Target, an SMI1 / KNR4 family protein: MKIKELIEKLEQKSSHQFLKAVSKPEFPFPLPQDLEFFYENYEYAILNIDTSCEIRISSLSELQPTNQILYPADDVIWEELADDISNDWFMIASSQEFSQYISIDLNEKRFGFCYDSFIETHATPDESPIIAKSFTELLEKLVSNEKEWFWLDSSFQSYGDAYEDE

Starting design, a 74-residue minibinder: HKIRYAFGGDEELAEKADRVLDAIEEQYDEVESDEEIDAAVRRIIREQGVSPDEFTQEQINILKRYLLYLMKSR

Modelled complex:
Amino acid sequence: MKIKELIEKLEQKSSHQFLKAVSKPEFPFPLPQDLEFFYENYEYAILNIDTSCEIRISSLSELQPTNQILYPADDVIWEELADDISNDWFMIASSQEFSQYISIDLNEKRFGFCYDSFIETHATPDESPIIAKSFTELLEKLVSNEKEWFWLDSSFQSYGDAYEDE
Amino acid sequence: HKIRYAFGGDEELAEKADRVLDAIEEQYDEVESDEEIDAAVRRIIREQGVSPDEFTQEQINILKRYLLYLMKSR
């Protein structure tokens, strides 16, 4: 399904909120085309409102490197993160109640891939599943399950771990 | 444990959370499939000599999310 058709269906439902953009953005770095469409038309979204799967889609200003959001600047963890592939991962979605984050990859090799970035397992080999390959796919999957996050469903099969081939 | 970054700078509380997290890692296989996640987490917290009331609901939610993750991996 195309991103425009998907969002048009979703914004008709009271279970989701899409806040319309008031002006065209300037993009500080390259984005996938479907994500560019989202930010050209919307400020942010909140999905699955009033369920345990409620999650915020980041505004453009909130689209920051996930590592910078999670970790203090002078923390020892930055020694482990030197040259780590996760430094190209940006926070595309969040549920602060659960410290549950989702990252989108802005490196050209996996441009638009999405990862589970739960606080305990973020950027950890074998615990960083690729849960979607585009922003559009991520949205489709997020809204398809209001009972649990889709990558925790027992039937879910990831595309593999982000650190395979490392 | 990286979960500590969600418990602020309260060193004593982070140490209690680490104990609970370790207990979750040791016990998740033994959690009954019909036991509610919230009840399981609160039971494990008490078993470590910690009152669940020492954690905020948000912190309880984080522990519940981790237990769920481990249970789905078995």
């Amino acid at each position: 399904m195309k991103i425009k058709e998907l969002i048009e269906k979703l914004e008709q439902k009271s279970s989701h909120q899409f806040l319309k953009a008031v002006s065209k953005p300037e993009f500080p770095f390259p984005l996938p085309q479907d994500l560019e469409f989202f930010y050209e038309n919307y400020e942010y979204a909140i999905l699955n409102i009033d369920t345990s799967c409620e999650i915020r889609i980041s505004s453009l200003s909130e689209l920051q490197p996930t590592n910078q959001i999670l970790y203090p600047a002078d923390d020892v963890i930055w020694e482990e993160l030197a040259d780590d592939i996760s430094n190209d991962w940006f926070m595309i979605a969040s549920s602060q109640e659960f410290s549950q984050y989702i990252s989108i990859d802005l490196n050209e090799k996996r441009f638009g891939f999405c990862y589970d970035s739960f606080i305990e397992t973020h950027a950890t080999p074998d615990e960083s599943p690729i849960i979607a390959k585009s922003f559009t796919e991520l949205l489709e999957k997020l809204v398809s399950n209001e009972k649990e996050w889709f990558w925790l469903d027992s039937s879910f099969q990831s595309y593999g771990d982000a650190y395979e081939d490392e | 444990h990286k979960i500590r970054y969600a418990f602020g700078g309260d060193e004593e509380l982070a140490e209690k959370a680490d104990r609970v997290l370790d207990a979750i890692e040791e016990q998740y296989d033994e959690v009954e499939s019909d036991e509610e996640i919230d009840a399981a987490v609160r039971r494990i917290i008490r078993e470590q000599g910690v009152s669940p009331d020492e954690f905020t609901q948000e912190q309880i939610n984080i522990l519940k999310r981790y237990l769920l993750y481990l249970m789905k991996s078995r």

The site mixes acidic residues, including Asp116, Glu120 and Glu148, with hydrophobic ones such as Phe98, Phe118 and Leu152. The binder's N-terminus lies along the target loop carrying Glu120, while its fourth helix runs across the hydrophobic surface. All structures and effects on binding described here come from computer prediction, not from experiments at the bench.

## Candidate 1: Tyr69→Arg

With Tyr69→Arg in helix 4, the binder greatly underperforms the starting design in silico. The tyrosine rests against the target's Thr121 and hydrogen-bonds to Glu127, whereas arginine turns to Gln100, Asp116 and Phe118. The binder's Arg65 already engages those residues, so two positive side chains may be crowding one spot.

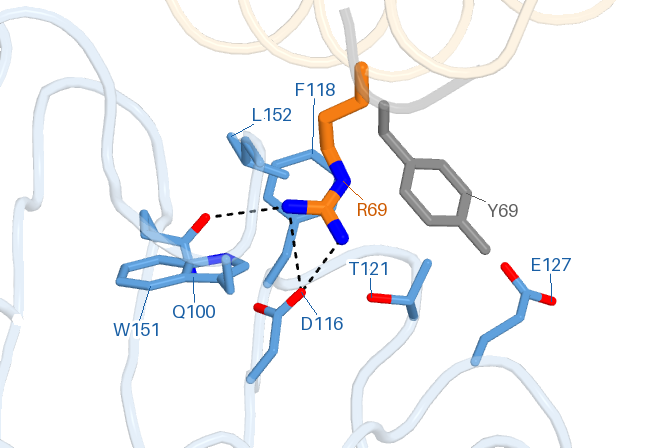
Tyr69→Arg, with the old side chain in gray, the new one in orange, and target residues including Gln100, Asp116 and Glu127 in blue. Only one of the repeated predictions is pictured each time, with dashes for its possible hydrogen bonds; a bond that most other predictions lack is treated as absent in the text.

## Candidate 2: Asn61→Ala

Asn61→Ala, earlier in the same helix, underperforms by a wide margin in silico. Both side chains touch the target's Phe98, so the contacts do not explain the drop.

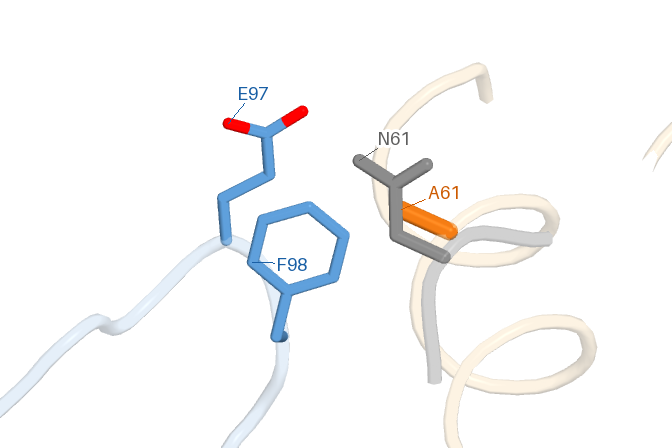
Asn61→Ala beside the target's Glu97 and Phe98.

## Candidate 3: Lys2→Tyr

In silico, Lys2→Tyr at the start of helix 1 underperforms badly. Lysine lies along the target's Glu120 and hydrogen-bonds to Thr124 and the backbone of His122. Tyrosine keeps the backbone bond to Glu120 but moves onto the target's Tyr71, Asp75 and Ile77. The binder's Tyr5 loses some of its packing there, suggesting that the rings compete.

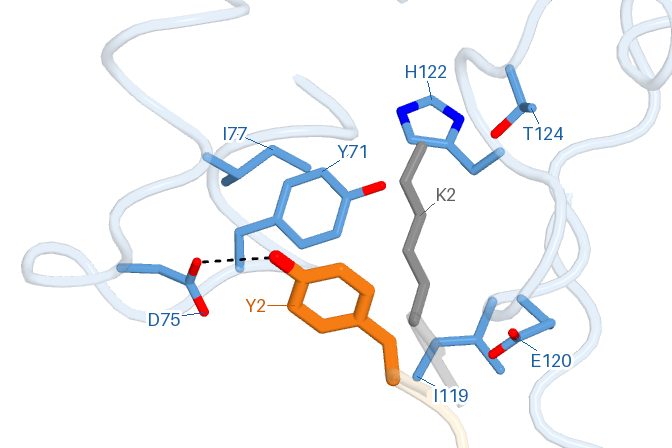
Lys2→Tyr among the target's Tyr71, Asp75, Ile77 and Glu120.

## Candidate 4: Lys2→His

A smaller ring, Lys2→His, underperforms in silico. Histidine stays against the target's Glu120 and touches Ile77, but gives up the bonds to His122 and Thr124. Shorter and mostly uncharged, it is probably a poor substitute for lysine beside this acidic loop.

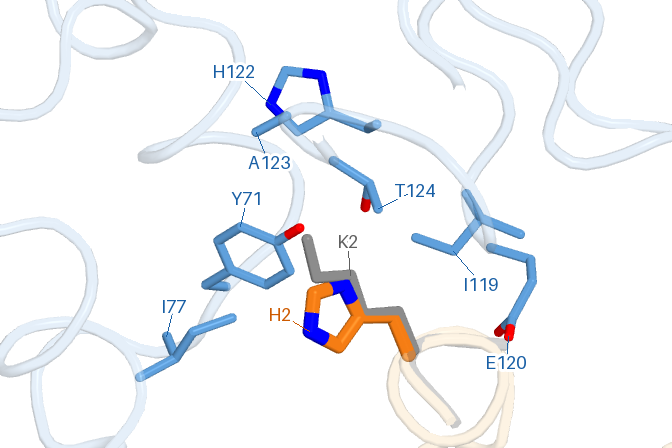
Lys2→His with the target's Ile77, Glu120, His122 and Thr124.

## Candidate 5: Lys2→Arg

Lys2→Arg keeps the positive charge and underperforms in silico. Arginine preserves the links to the target's Glu120 and His122 and adds a salt bridge to Glu80, while losing the bond to Thr124. Charge alone does not seem to account for lysine's fit.

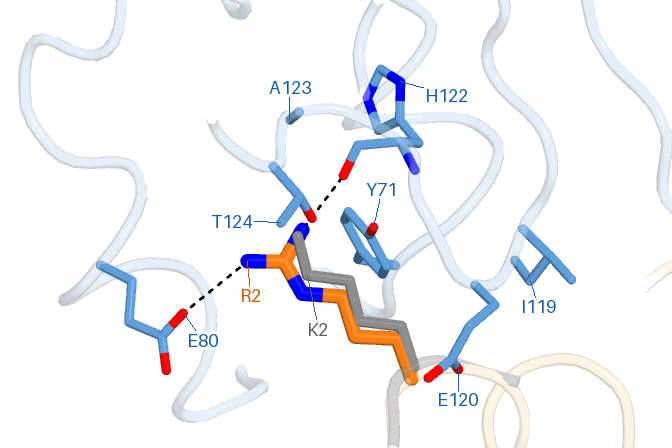
Lys2→Arg near the target's Glu80, Glu120, His122 and Thr124.

## Candidate 6: Ile3→Asn

One residue along, Ile3→Asn underperforms sharply in silico. The backbone bond to the target's Glu120 survives, but the packing against it goes, and the binder's Ile62 loses touch with the target's Phe98. A nonpolar side chain may be what keeps this end of helix 1 seated.

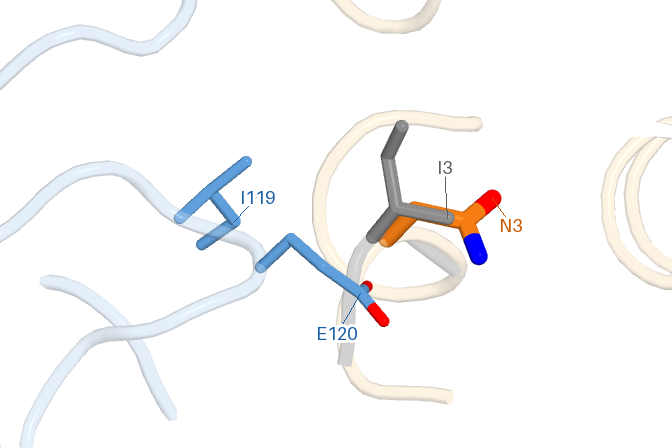
Ile3→Asn beside the target's Ile119 and Glu120.

## Candidate 7: Lys2→Val

The Lys2→Val candidate heavily underperforms in silico. The prediction cannot place this binder reliably, so there are no new contacts to interpret. Valine's short, nonpolar side chain could not supply lysine's hydrogen bonds to the target loop, which may contribute.

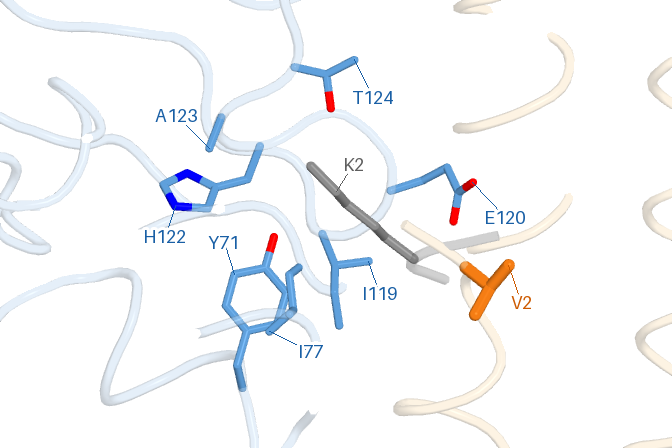
Lys2→Val with the target's Glu120, His122 and Thr124.

## Candidate 8: Leu21→His

Leu21→His in helix 2 roughly matches the working design in silico. Leucine only grazes the target's Glu120, while histidine hydrogen-bonds to it. The binder's His1 loses its own bond to that glutamate, so the change may simply exchange donors. It is not kept.

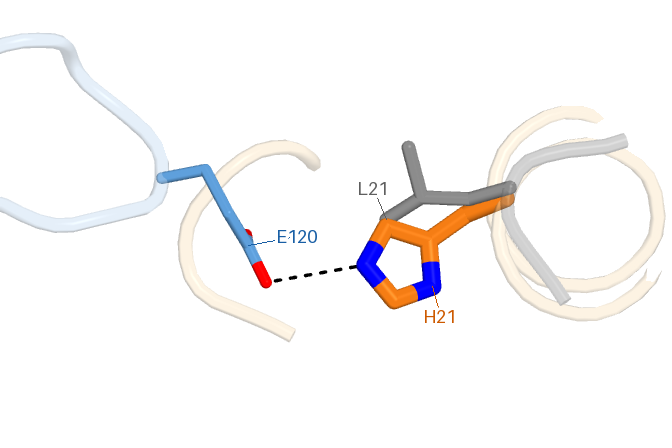
Leu21→His next to the target's Glu120.

## Candidate 9: His1→Tyr

At the N-terminus, His1→Tyr underperforms severely in silico. Histidine both leans on and hydrogen-bonds to the target's Glu120, whereas tyrosine hardly meets it. The larger ring apparently cannot present its hydroxyl in the same place.

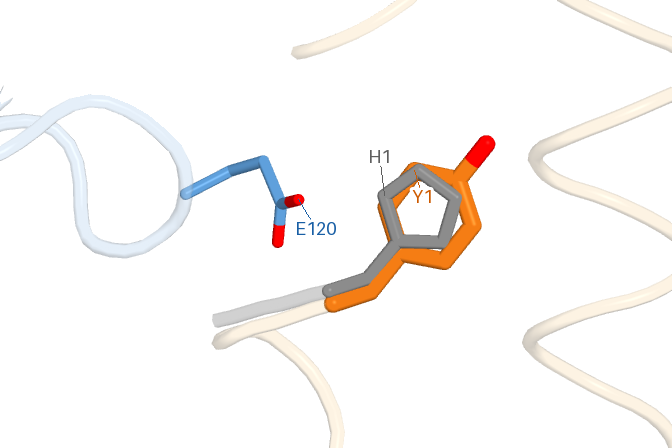
His1→Tyr beside the target's Glu120.

## Candidate 10: Lys72→Gly

Lys72→Gly, late in helix 4, underperforms in silico. Lysine suits this mixed surface, with a charged tip that pairs with the target's Glu148 and a carbon chain that can rest on Leu152. Glycine holds no lasting contact. The starting sequence remains the working design.

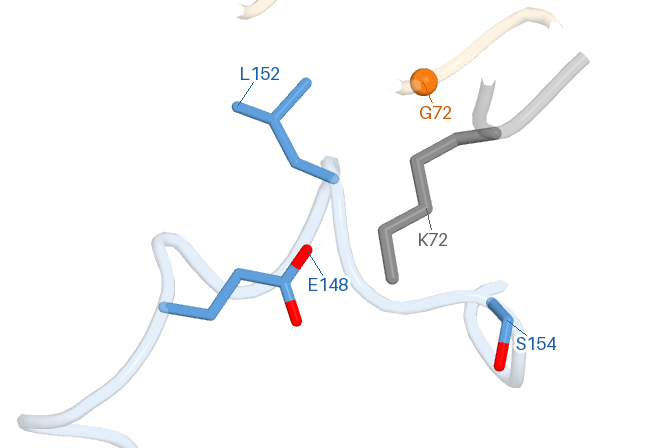
Lys72→Gly with the target's Glu148, Leu152 and Ser154.

## Candidate 11: Ala6→Arg

Ala6→Arg in helix 1 makes little difference in silico. Alanine scarcely reaches the target's Ser99, while arginine hydrogen-bonds to Ser99 and Tyr101. Those bonds may only repay the cost of ordering a flexible side chain and stripping away its water. Alanine stays.

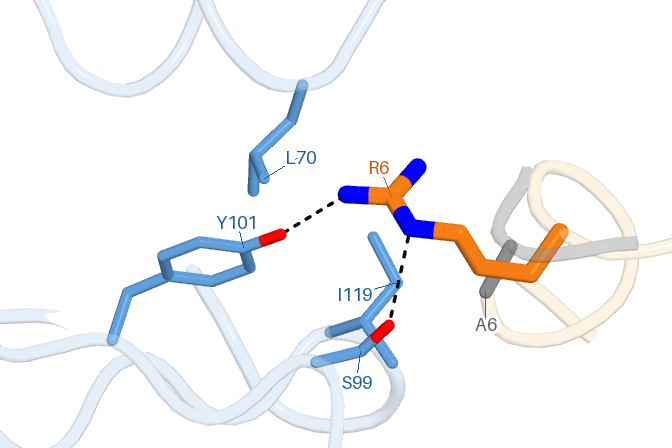
Ala6→Arg near the target's Ser99 and Tyr101.

## Candidate 12: Ile62→Pro

With Ile62→Pro in helix 4, the candidate outperforms the working design in silico. Proline touches the same target residues as isoleucine: Phe98, Ser99 and Phe118. Elsewhere, the binder's Tyr5 and Leu21 settle against the target's Ile119 and Glu120, respectively, and its Tyr69 leaves Thr121 and Glu127. The compact ring, often tolerated near the start of a helix, may let the binder seat differently. Pro62 is carried forward.

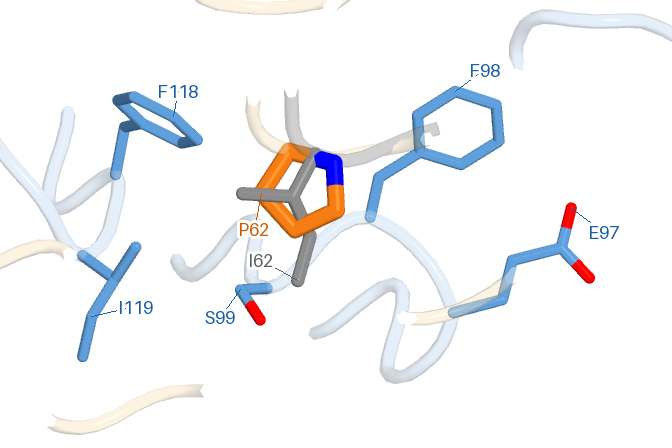
Ile62→Pro against the target's Phe98, Ser99 and Phe118.

## Candidate 13: Arg65→Gly

Arg65→Gly, a turn further along, outperforms the new working design in silico. Arginine bonds to the target's Gln100 and Asp116 and lies against Phe118 and Leu152, while glycine merely brushes Phe98 and Phe118.

The whole binder shifts, however. Its Lys2 and Asp34 gain hydrogen bonds to the target's Tyr71 and Ser52, respectively, and its Ile3 meets the target's Ile119. Removing a bulky side chain plausibly permits a better overall fit. Gly65 joins Pro62 in the working design.

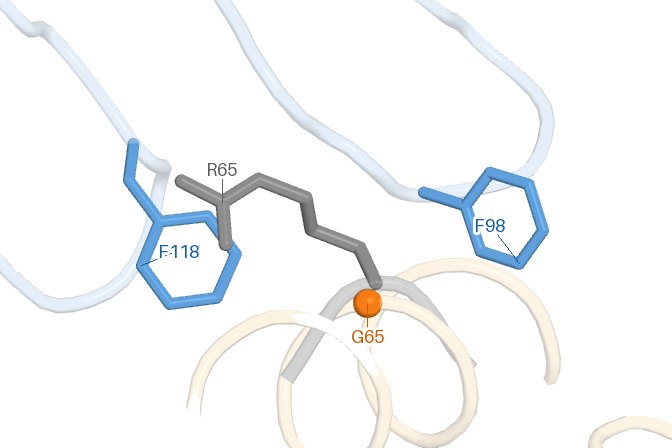
Arg65→Gly near the target's Phe98 and Phe118, with the old binder overlaid on the new pose.

## Candidate 14: Lys2→Arg

In this background, Lys2→Arg comes out about even in silico. Both residues bond to the target's Tyr71, Glu120 and His122, and arginine again lacks the bond to Thr124. That bond therefore seems dispensable in this pose, though lysine is retained.

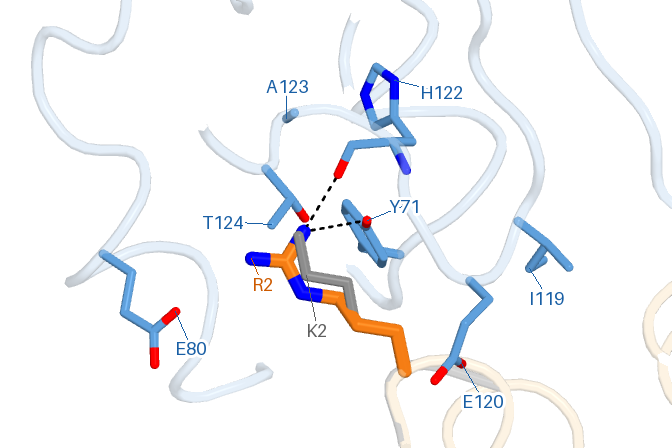
Lys2→Arg among the target's Tyr71, Glu120, His122 and Thr124.

## Candidate 15: Ser73→Lys

Ser73→Lys at the end of helix 4 performs on a par with the working design in silico. Lysine makes fuller contact with the target's Leu152, but losses elsewhere, including the bond from the binder's Tyr69 to the target's Asp116, may offset this. Serine stays.

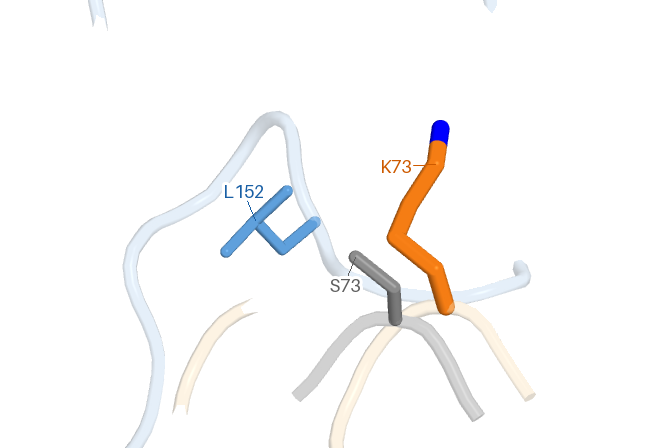
Ser73→Lys beside the target's Leu152.

## Candidate 16: Arg74→Gly

Trimming the C-terminal residue with Arg74→Gly is roughly neutral in silico. A salt bridge to the target's Glu148 disappears, and glycine makes no stable contact. An ion pair at a presumably mobile chain end may be worth little. The change is not adopted.

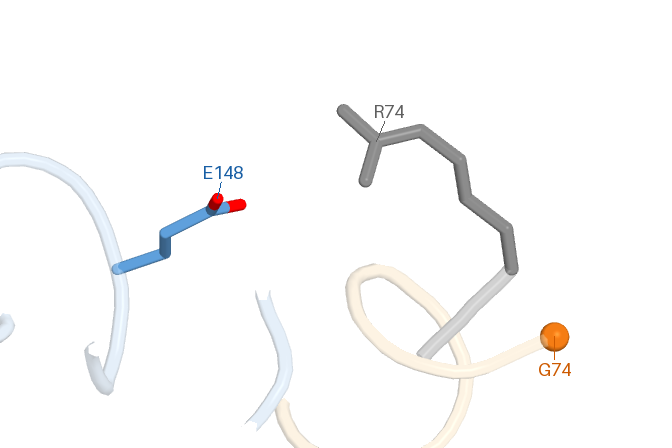
Arg74→Gly near the target's Glu148.

## Candidate 17: Tyr69→Arg

Alongside Pro62 and Gly65, Tyr69→Arg outperforms the working design in silico. Tyrosine here hydrogen-bonds to the target's Asp116 and rests on Phe118 and Leu152. Arginine keeps that packing, forms a salt bridge with Asp116 and bonds to Gln100. The binder's Lys72 also regains its salt bridge with the target's Glu148.

The same change fares far worse in candidate 1, where Arg65 holds this spot. The likely difference is that Arg69 now fills a vacancy, although Pro62 and the shifted pose could also contribute. Arg69 is carried forward.

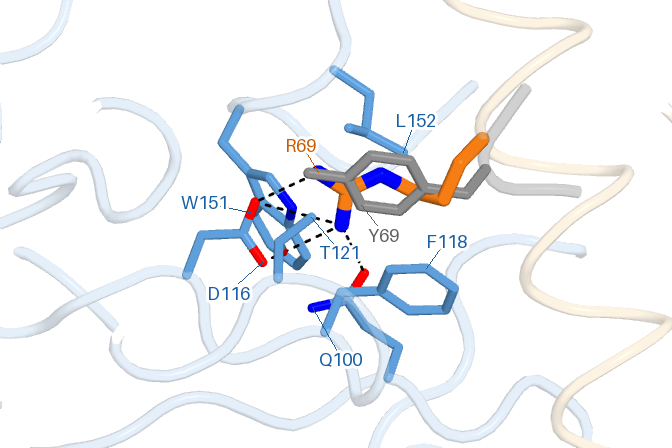
Tyr69→Arg with the target's Gln100, Asp116, Phe118 and Leu152.

## Candidate 18: Tyr5→Ile

Tyr5→Ile in helix 1 runs about level with the working design in silico. Isoleucine still sits against the target's Tyr71, Pro72 and Asp75, but loses the contact with Ile77 and the hydrogen bond to Asp75. Nonpolar bulk appears sufficient here. Tyrosine is retained.

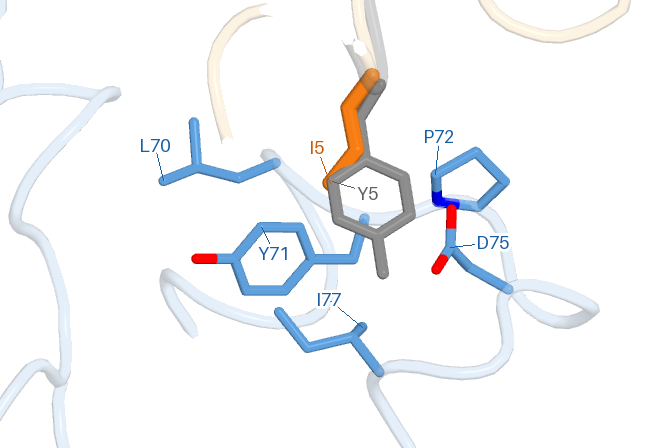
Tyr5→Ile against the target's Tyr71, Pro72, Asp75 and Ile77.

## What the target wants

The best design is candidate 17, carrying Ile62→Pro/Arg65→Gly/Tyr69→Arg. It far outperforms the start in silico, and its interface is predicted with confidence.

Its sequence: HKIRYAFGGDEELAEKADRVLDAIEEQYDEVESDEEIDAAVRRIIREQGVSPDEFTQEQINPLKGYLLRLMKSR

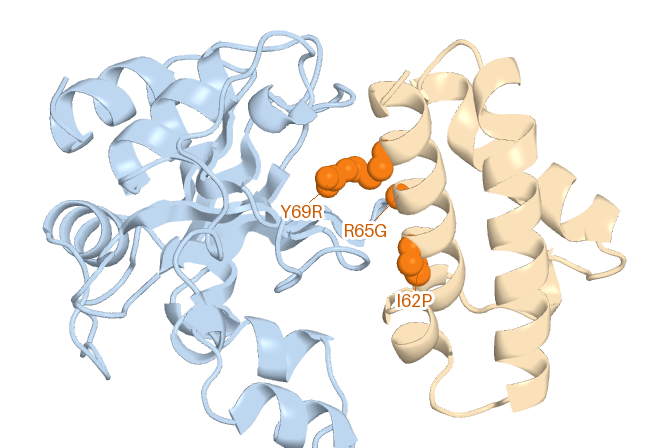
The final complex, with the target in pale blue, the binder in pale orange and the side chains that differ from the start as orange spheres.

At the target's Glu120 loop, the predictions favor a binder with histidine at position 1, a long positive side chain at 2 and nonpolar isoleucine at 3. Lysine is the safest choice at 2, with arginine matching it only in the later background. Rings or valine at 2, tyrosine at 1 and asparagine at 3 all weaken predicted binding. Position 5 accepts either tyrosine or isoleucine.

Along helix 4, the predictions favor asparagine over alanine at 61, compact proline at 62, glycine at 65 and arginine at 69, reaching the target's Gln100 and Asp116 across Phe118. Lysine at 72 is worth keeping for the target's Glu148 and Leu152, while extra contacts from binder positions 6, 21 and 73 bring no clear computed gain. Arginines at both 65 and 69 are best avoided: the surface around the target's Asp116 appears to want just one, with room for the helix to settle beside it.